Designing a minibinder against a DUF4168 domain-containing protein from Christiangramia

Target sequence: MKNVVSSLLLILAMGIMPGNAQNTQMPQQQKVEVNDAELAKFAEAFQKMRLANQEAQQKMMQIIQEKGMELQRFNEVHQAQQNPDSDVKMTADEKEKYKEIVAEFQALQPSFQKRMEDIISESGLTVDRYQELAMALRSDQELQQRLKDILQK

Starting binder sequence: QPKKKEKKEELEAELEEIEHNFAVQKFFLNIMIRILEDKLKEDGASPREVTRLIRLMKDLMEIMEEFQKELIEEIKEKIEEEE

Structure prediction before any mutation:
């Protein structure tokens, strides 16, 4: 009869899986309360950030072309840099151009970061609040649907 | 009159344009994310700021992928209806 108490403790220990206990202490996965007005601010920020990304794309494409590499060739070289087993051969000139292009992309970071942060604040959100809402969207299907409805207007 | 064939061709062209635009956006986002991740390895300064930007860019890409996936699927269903 006394072993029944020990069995109950084992059941509780098994019921407290490491993933469950650790997951309940990760605030990044908390549900958040958001009204329609604030979700509209998030939708505005998201749309403007999408447009800012398109602007950055144009700058990156210009940089590639101005350094004298064809866009298709840059794509081949970039993909090869992601796979060390690639048999893509680069000339010394192409290696130099690729390094210069990457350096120019790195130089875009401060202005792009400021642009994205400005978009968020001008839309009426802090960066922290924007990121909280973005995180909530990963697991909140009702919130996802509410955002989709706003974006389809 | 070949009305169904014209409609299907229009839908296929729309799908191709959307897939291309999405692929280009994802491609350049991934390039910049990778460059920033490499910068964290080399730059001892401001790792919090670079990490913050990487998170913002990943959030943008993830949200874009989710919503555009439904648009692509909707157009593909319309193409199947135009057999």
């Amino acid at each position: 009869m006394k072993n029944v108490v020990s069995s109950l403790l084992l059941i509780l220990a098994m019921g407290i899986m490491p993933g469950n206990a650790q997951n309940t202490q990760m605030p990044q996965q908390q549900k958040v309360e958001v009204n329609d007005a604030e979700l509209a601010k998030f939708a505005e920020a998201f749309q403007k950030m999408r447009l800012a990304n398109q602007e950055a794309q144009q700058k990156m494409m210009q940089i590639i072309q101005e350094k004298g590499m064809e866009l298709q060739r840059f794509n081949e070289v970039h993909q090869a840099q992601q796979n060390p087993d690639s048999d893509v051969k680069m000339t010394a000139d192409e290696k130099e151009k690729y390094k210069e292009i990457v350096a120019e992309f790195q130089a875009l970071q401060p202005s792009f970061q400021k642009r994205m942060e400005d978009i968020i604040s001008e839309s009426g959100l802090t960066v922290d609040r924007y990121q909280e809402l973005a995180m909530a969207l990963r697991s909140d299907q009702e919130l996802q649907q509410r955002l989709k409805d706003i974006l389809q207007k | 009159q070949p009305k169904k064939k014209e409609k299907k061709e229009e839908l296929e062209a729309e799908l191709e344009e959307i897939e291309h635009n999405f692929a280009v956006q994802k491609f350049f986002l991934n390039i910049m994310i990778r460059i920033l991740e490499d910068k964290l390895k080399e730059d001892g300064a401001s790792p919090r700021e670079v990490t913050r930007l990487i998170r913002l860019m990943k959030d943008l890409m993830e949200i874009m992928e989710e919503f555009q996936k439904e648009l692509i699927e909707e157009i593909k269903e319309k193409i199947e209806e135009e057999e």

All structures and binding effects here are a model's predictions, plausible estimates rather than measurements.

1. Problem: The starting binder is the first parent, the running best against which a round is judged. Its L60, in helix 2, rests against target F46, M49, R50 and N53. What does L60→F do? Solution: The mutation is predicted to be strongly deleterious and is discarded. Phenylalanine reaches the same four residues, but binder M32 loses target F105 and L108. The larger ring probably fits poorly and disturbs packing elsewhere.

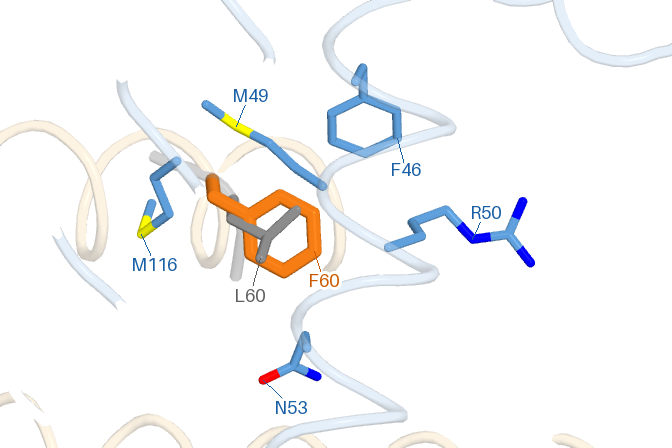
L60→F beside target F46, M49, R50 and N53, with the old side chain gray, the new one orange and target residues blue. Only one of the repeated predictions is pictured each time, with dashes for its possible hydrogen bonds; a bond that most other predictions lack is treated as absent in the text.

2. Problem: Binder F67, further along helix 2, lies against target L147, K148 and L151. How does F67→M fare? Solution: The predicted effect is deleterious, so the parent stays. Methionine keeps L151 and reaches F46 but gives up L147 and K148. A slim, flexible chain likely covers this patch less well than a ring.

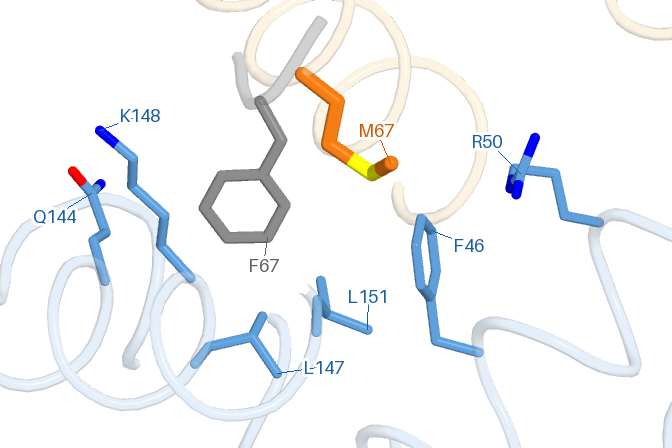
F67→M with target F46, L147, K148 and L151.

3. Problem: In helix 2, binder E70 lies along target K148 and forms a salt bridge with it. What follows from E70→L? Solution: This mutation is predicted to be beneficial, and the design becomes the parent. Leucine packs against target Q144 and K148, while binder L71 gains target Q152. Covering the nonpolar stems of these polar side chains may be worth more than an exposed charge pair.

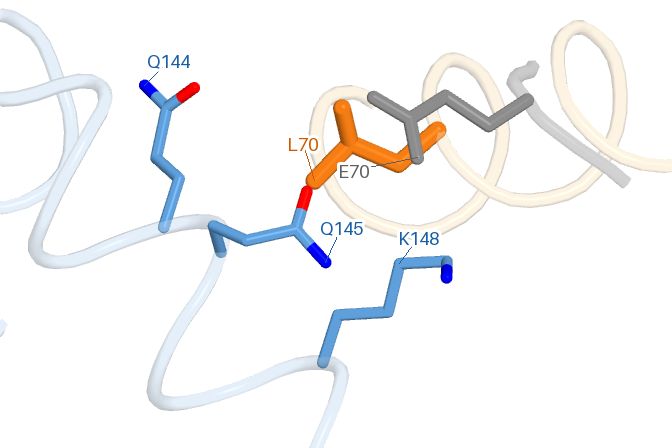
E70→L with target Q144, Q145 and K148.

4. Problem: Binder V24, in helix 1, only grazes target Q57. What is the effect of V24→I? Solution: It is predicted to be neutral and is not kept. Isoleucine meets L9 near the target's N-terminus, a contact outside the main site that apparently adds little.

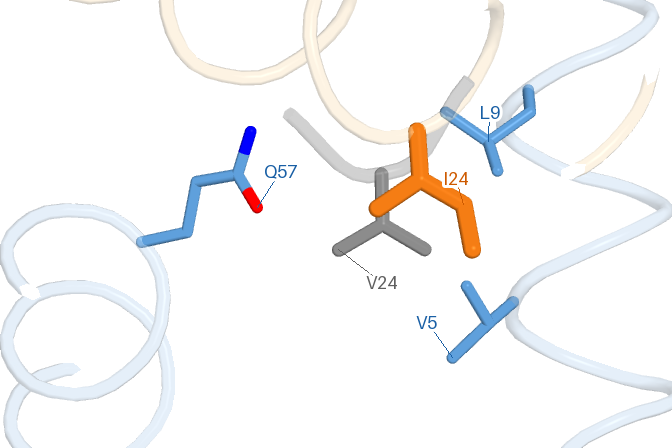
V24→I with target V5, L9 and Q57.

5. Problem: Binder L29 in helix 1 touches target N53; in helix 2, M64 touches target F46 and R50, and E66 touches Q144. What do L29→F, M64→G and E66→I do together? Solution: The set is predicted to be neutral, leaving the parent in place. The binder shifts, with F29 just brushing Q57, G64 hardly reaching F46, and I66 still on Q144. New contacts elsewhere, including a hydrogen bond from binder K39 to target Q109, may offset the lost packing.

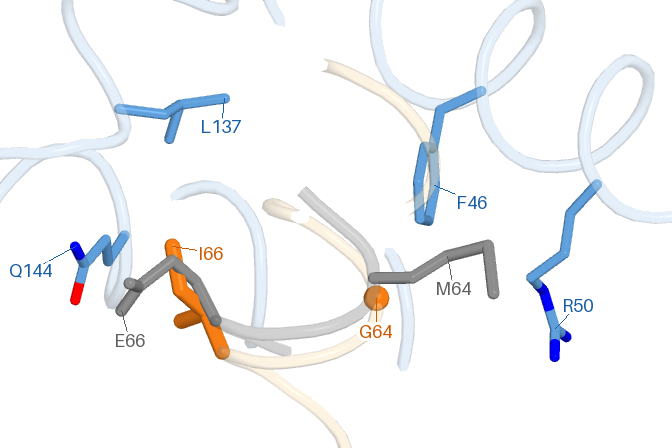
E66→I and M64→G with target F46, R50, L137 and Q144.

6. Problem: In the current parent, binder L60 sits against target F46, M49 and N53. How does L60→F fare in this background? Solution: A strongly deleterious effect is predicted, and the mutation is dropped. The ring adds target R50 and M116, yet binder M32 loses target F105 and binder I35 loses V102. As in round 1, extra bulk here seems to loosen helix 1.

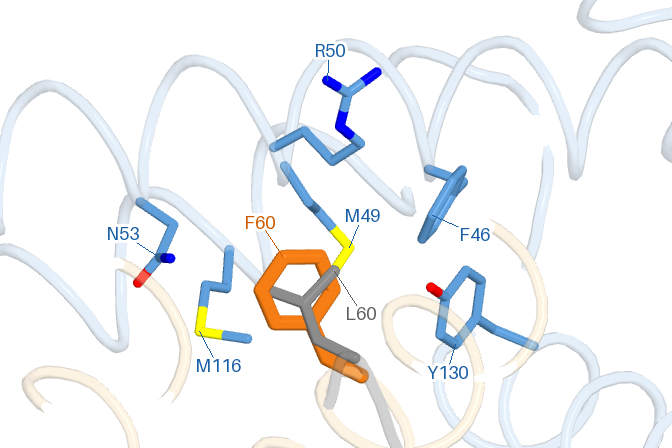
L60→F with target F46, M49, R50, N53, M116 and Y130.

7. Problem: In helix 1, binder I31 packs against target M60, H78 and F105, and R34 hydrogen-bonds to target Q82. Binder E74 in helix 2 has a salt bridge to target K148 and a hydrogen bond to Q152. What comes of I31→Q, R34→S and E74→L? Solution: Together they are predicted to be strongly deleterious and are discarded. Q31 and S34 both hydrogen-bond to H78, but Q31 leaves M60 and F105, and L74 merely rests on Q152. Lost hydrophobic packing and lost polar bonds could both contribute.

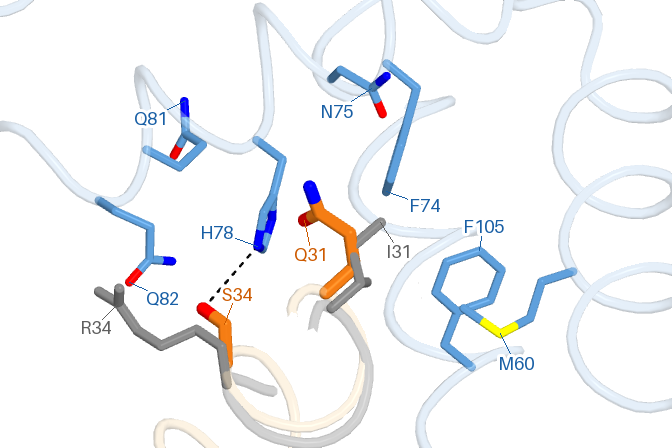
I31→Q and R34→S with target M60, H78, Q82 and F105.

8. Problem: Along binder helix 1, Q25 contacts target Q54 and Q57, R34 hydrogen-bonds to Q82, and K39 leans on Q106. What happens with Q25→D, R34→D and K39→Q? Solution: The combination is predicted to be beneficial, and all three pass into the new parent. D25 forms a salt bridge with target R50, a hydrogen bond with Q54, and backbone hydrogen bonds with N53 and Q57. D34 hydrogen-bonds to target H78, Q39 to Q109, and nearby binder D38 to Q82. This richer polar network probably helps, though no single mutation can be credited.

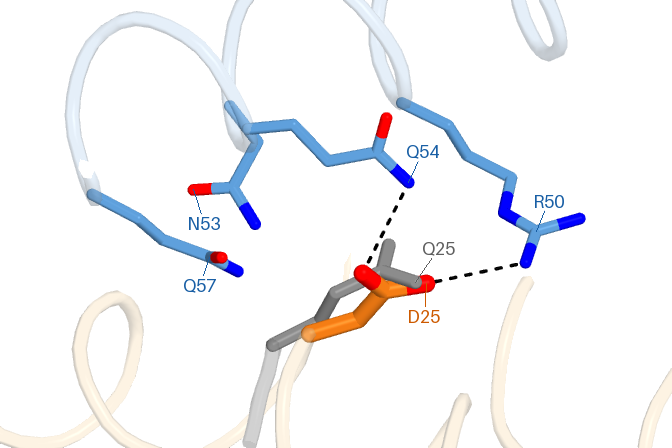
Q25→D with target R50, N53, Q54 and Q57.

9. Problem: Binder L53, in helix 2, nestles against target Q109 and Q113. What does L53→M do? Solution: The prediction is neutral, and leucine stays. Methionine touches the same two glutamines, suggesting that either medium-sized nonpolar side chain serves.

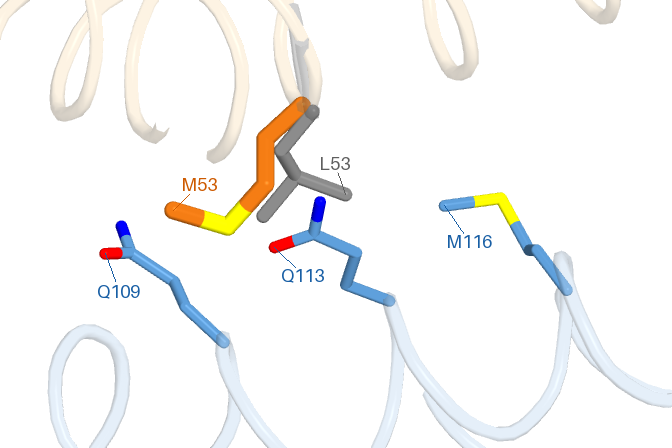
L53→M with target Q109, Q113 and M116.

10. Problem: Binder Q39, in helix 1, rests on target Q106 and hydrogen-bonds to Q109. How does Q39→D fare? Solution: It is predicted to be neutral, so the parent is retained. The shorter aspartate bonds to Q106 instead, apparently an even trade between glutamine partners.

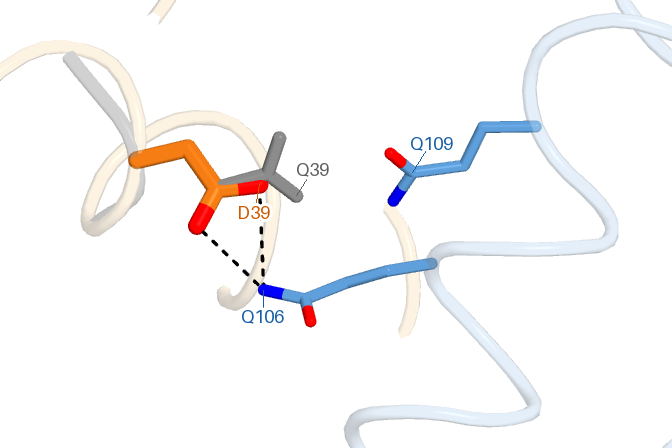
Q39→D with target Q106 and Q109.

11. Problem: In binder helix 1, F22 lies on target R50, V24 has a backbone hydrogen bond with Q57, and I35 packs against V102, F105 and Q106. What follows from F22→Y, V24→T and I35→V? Solution: The net effect is predicted to be neutral, and none is adopted. Y22 and V35 keep their partners, while T24 only skims Q57. These similarly shaped replacements seem to preserve most of the fit.

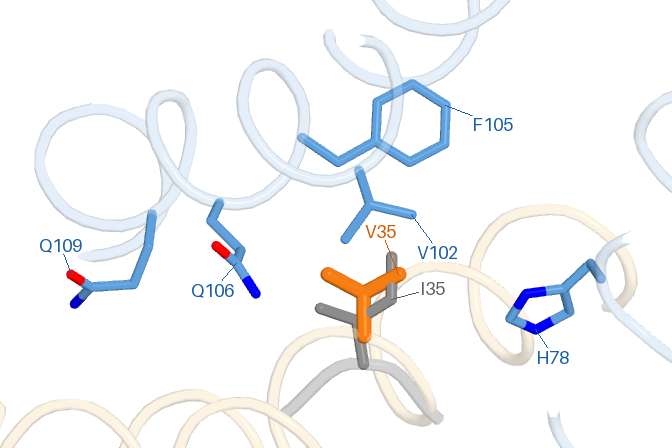
I35→V with target V102, F105 and Q106.

12. Problem: Binder I31 in helix 1 contacts target M60, F74, H78 and F105. In helix 2, D59 touches target A134, and L70 touches Q144 and K148. What do I31→Q, D59→F and L70→Q do? Solution: This trio is predicted to be strongly deleterious and is set aside. The model cannot place the binder reliably, so new contacts offer no explanation. I31→Q also appeared in round 7, which casts suspicion on a polar residue in this largely hydrophobic patch without isolating it.

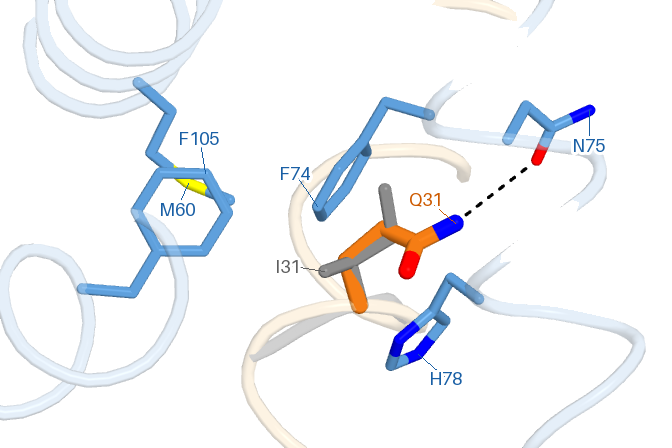
I31→Q with target M60, F74, H78 and F105.

13. Problem: In binder helix 2, R52 grazes target Q113 and E117, E62 forms a salt bridge with R138, and F67 lies against K148 and L151. What comes of R52→W, E62→L and F67→A? Solution: The changes are predicted to be deleterious, and the parent stands. W52 spreads over target Q113, E117, V127 and Q131, hydrogen-bonding to E117. However, L62 loses the salt bridge and A67 touches only target F46. Those losses probably outweigh the gain, in keeping with the cost of removing the ring in round 2.

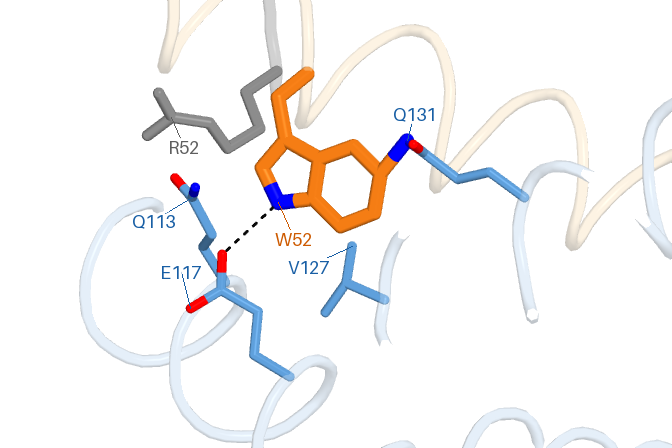
R52→W with target Q113, E117, V127 and Q131.

14. Problem: Binder D25 in helix 1 bonds with target R50, N53, Q54 and Q57. In helix 2, L56 touches target M116, and E74 bonds with K148 and Q152. How do D25→T, L56→M and E74→Y fare? Solution: A deleterious result is predicted, so none is carried forward. The binder shifts: T25 keeps only a hydrogen bond to Q57, M56 adds target E117, and Y74 finds no stable partner. Removing two salt bridges and their neighboring hydrogen bonds is a plausible cause.

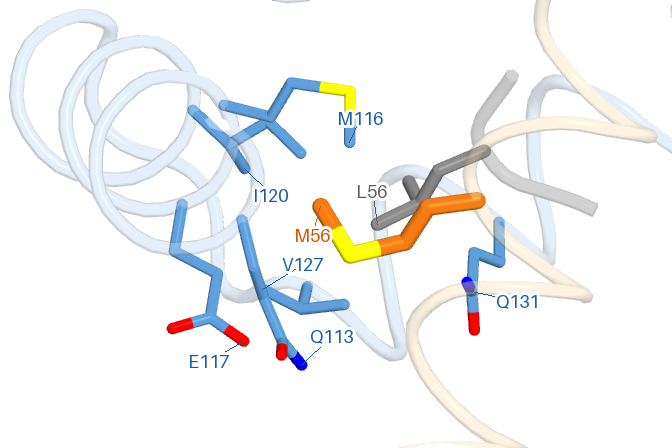
L56→M with target M116, E117 and I120.

15. Problem: Binder F28, in helix 1, is surrounded by target Q57, M60, M61 and L71. What is the effect of F28→Y? Solution: The mutation is predicted to be neutral, and phenylalanine remains. Tyrosine loses L71 but holds the other three, so the ring likely does the work with or without a hydroxyl.

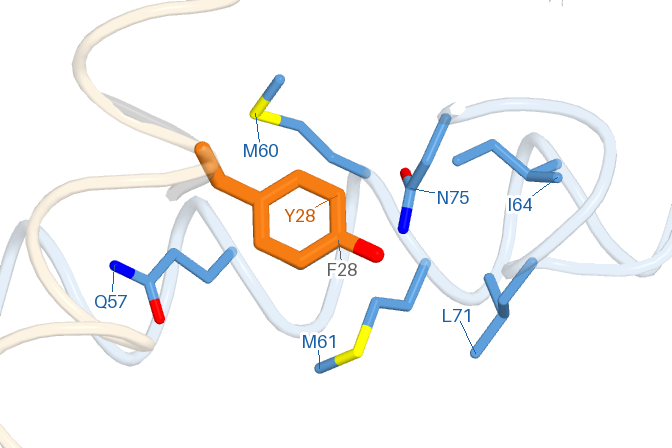
F28→Y with target Q57, M60, M61 and L71.

16. Problem: Binder I35 in helix 1 meets target V102, F105 and Q106. In helix 2, R52 brushes target Q113 and E117, and M64 rests on F46 and R50. What happens with I35→V, R52→K and M64→I? Solution: These are predicted to be neutral as a group, leaving the parent unchanged. Each new residue keeps the same partners, presumably because nonpolar character or charge is conserved.

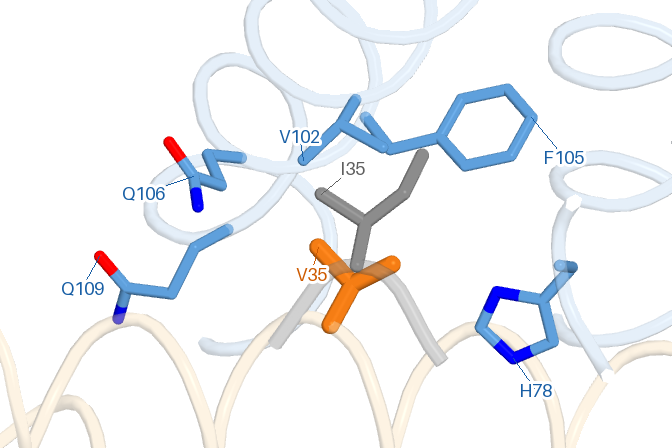
I35→V with target H78, V102, F105, Q106 and Q109.

17. Problem: Binder L56, in helix 2, packs against target M116. What does L56→Y do? Solution: The predicted effect is neutral, and the mutation is not kept. Tyrosine also reaches target Q113, E117, I120 and V127 and hydrogen-bonds to E117. There seems to be room for a ring, but the contacts do not explain why it brings no gain.

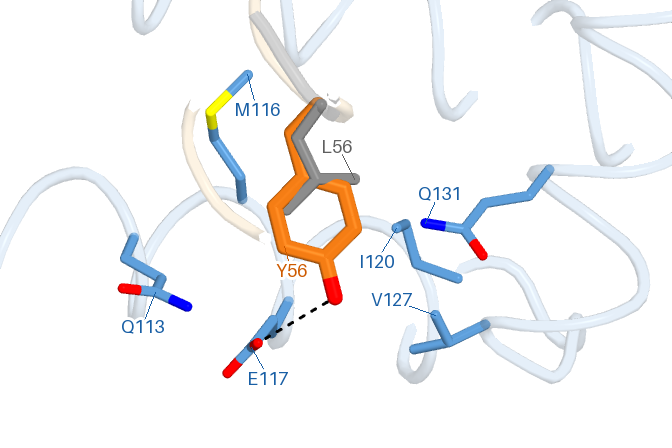
L56→Y with target Q113, M116, E117, I120 and V127.

The best design comes from round 8 and carries Q25→D, R34→D, K39→Q and E70→L. Its interface is modelled with confidence, and it is predicted to be a large improvement on the start.

Final binder sequence: QPKKKEKKEELEAELEEIEHNFAVDKFFLNIMIDILEDQLKEDGASPREVTRLIRLMKDLMEIMEEFQKLLIEEIKEKIEEEE

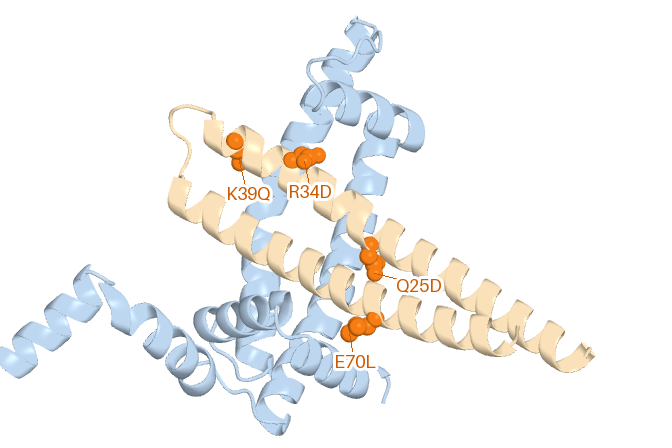
The final complex, with the target pale blue, the binder pale orange and side chains that differ from the start as orange spheres.

The predictions favor a well-fitted hydrophobic face across both binder helices. In helix 1, that means an aromatic residue at 28 against target M60 and M61, and nonpolar residues at 31, 32 and 35 around target F105. In helix 2, it means leucine at 60 against target F46 and M49, phenylalanine at 67 against L151, and leucine at 70 along Q144 and K148.

Around this face, the favored design places aspartate at binder 25 near target R50, aspartate at 34 near H78, and a hydrogen-bonding residue at 39 near Q106 and Q109. It also keeps glutamates at 62 and 74 opposite target R138 and K148. These polar choices are supported mainly by grouped mutations. Binder positions 24, 53, 56 and 64 appear more forgiving.

The predictions argue against phenylalanine at binder 60 and against giving up the ring at 67. More tentatively, they disfavor glutamine at 31 and removing the acidic residues at 25, 62 and 74. Touching more of the target does not by itself improve predicted binding.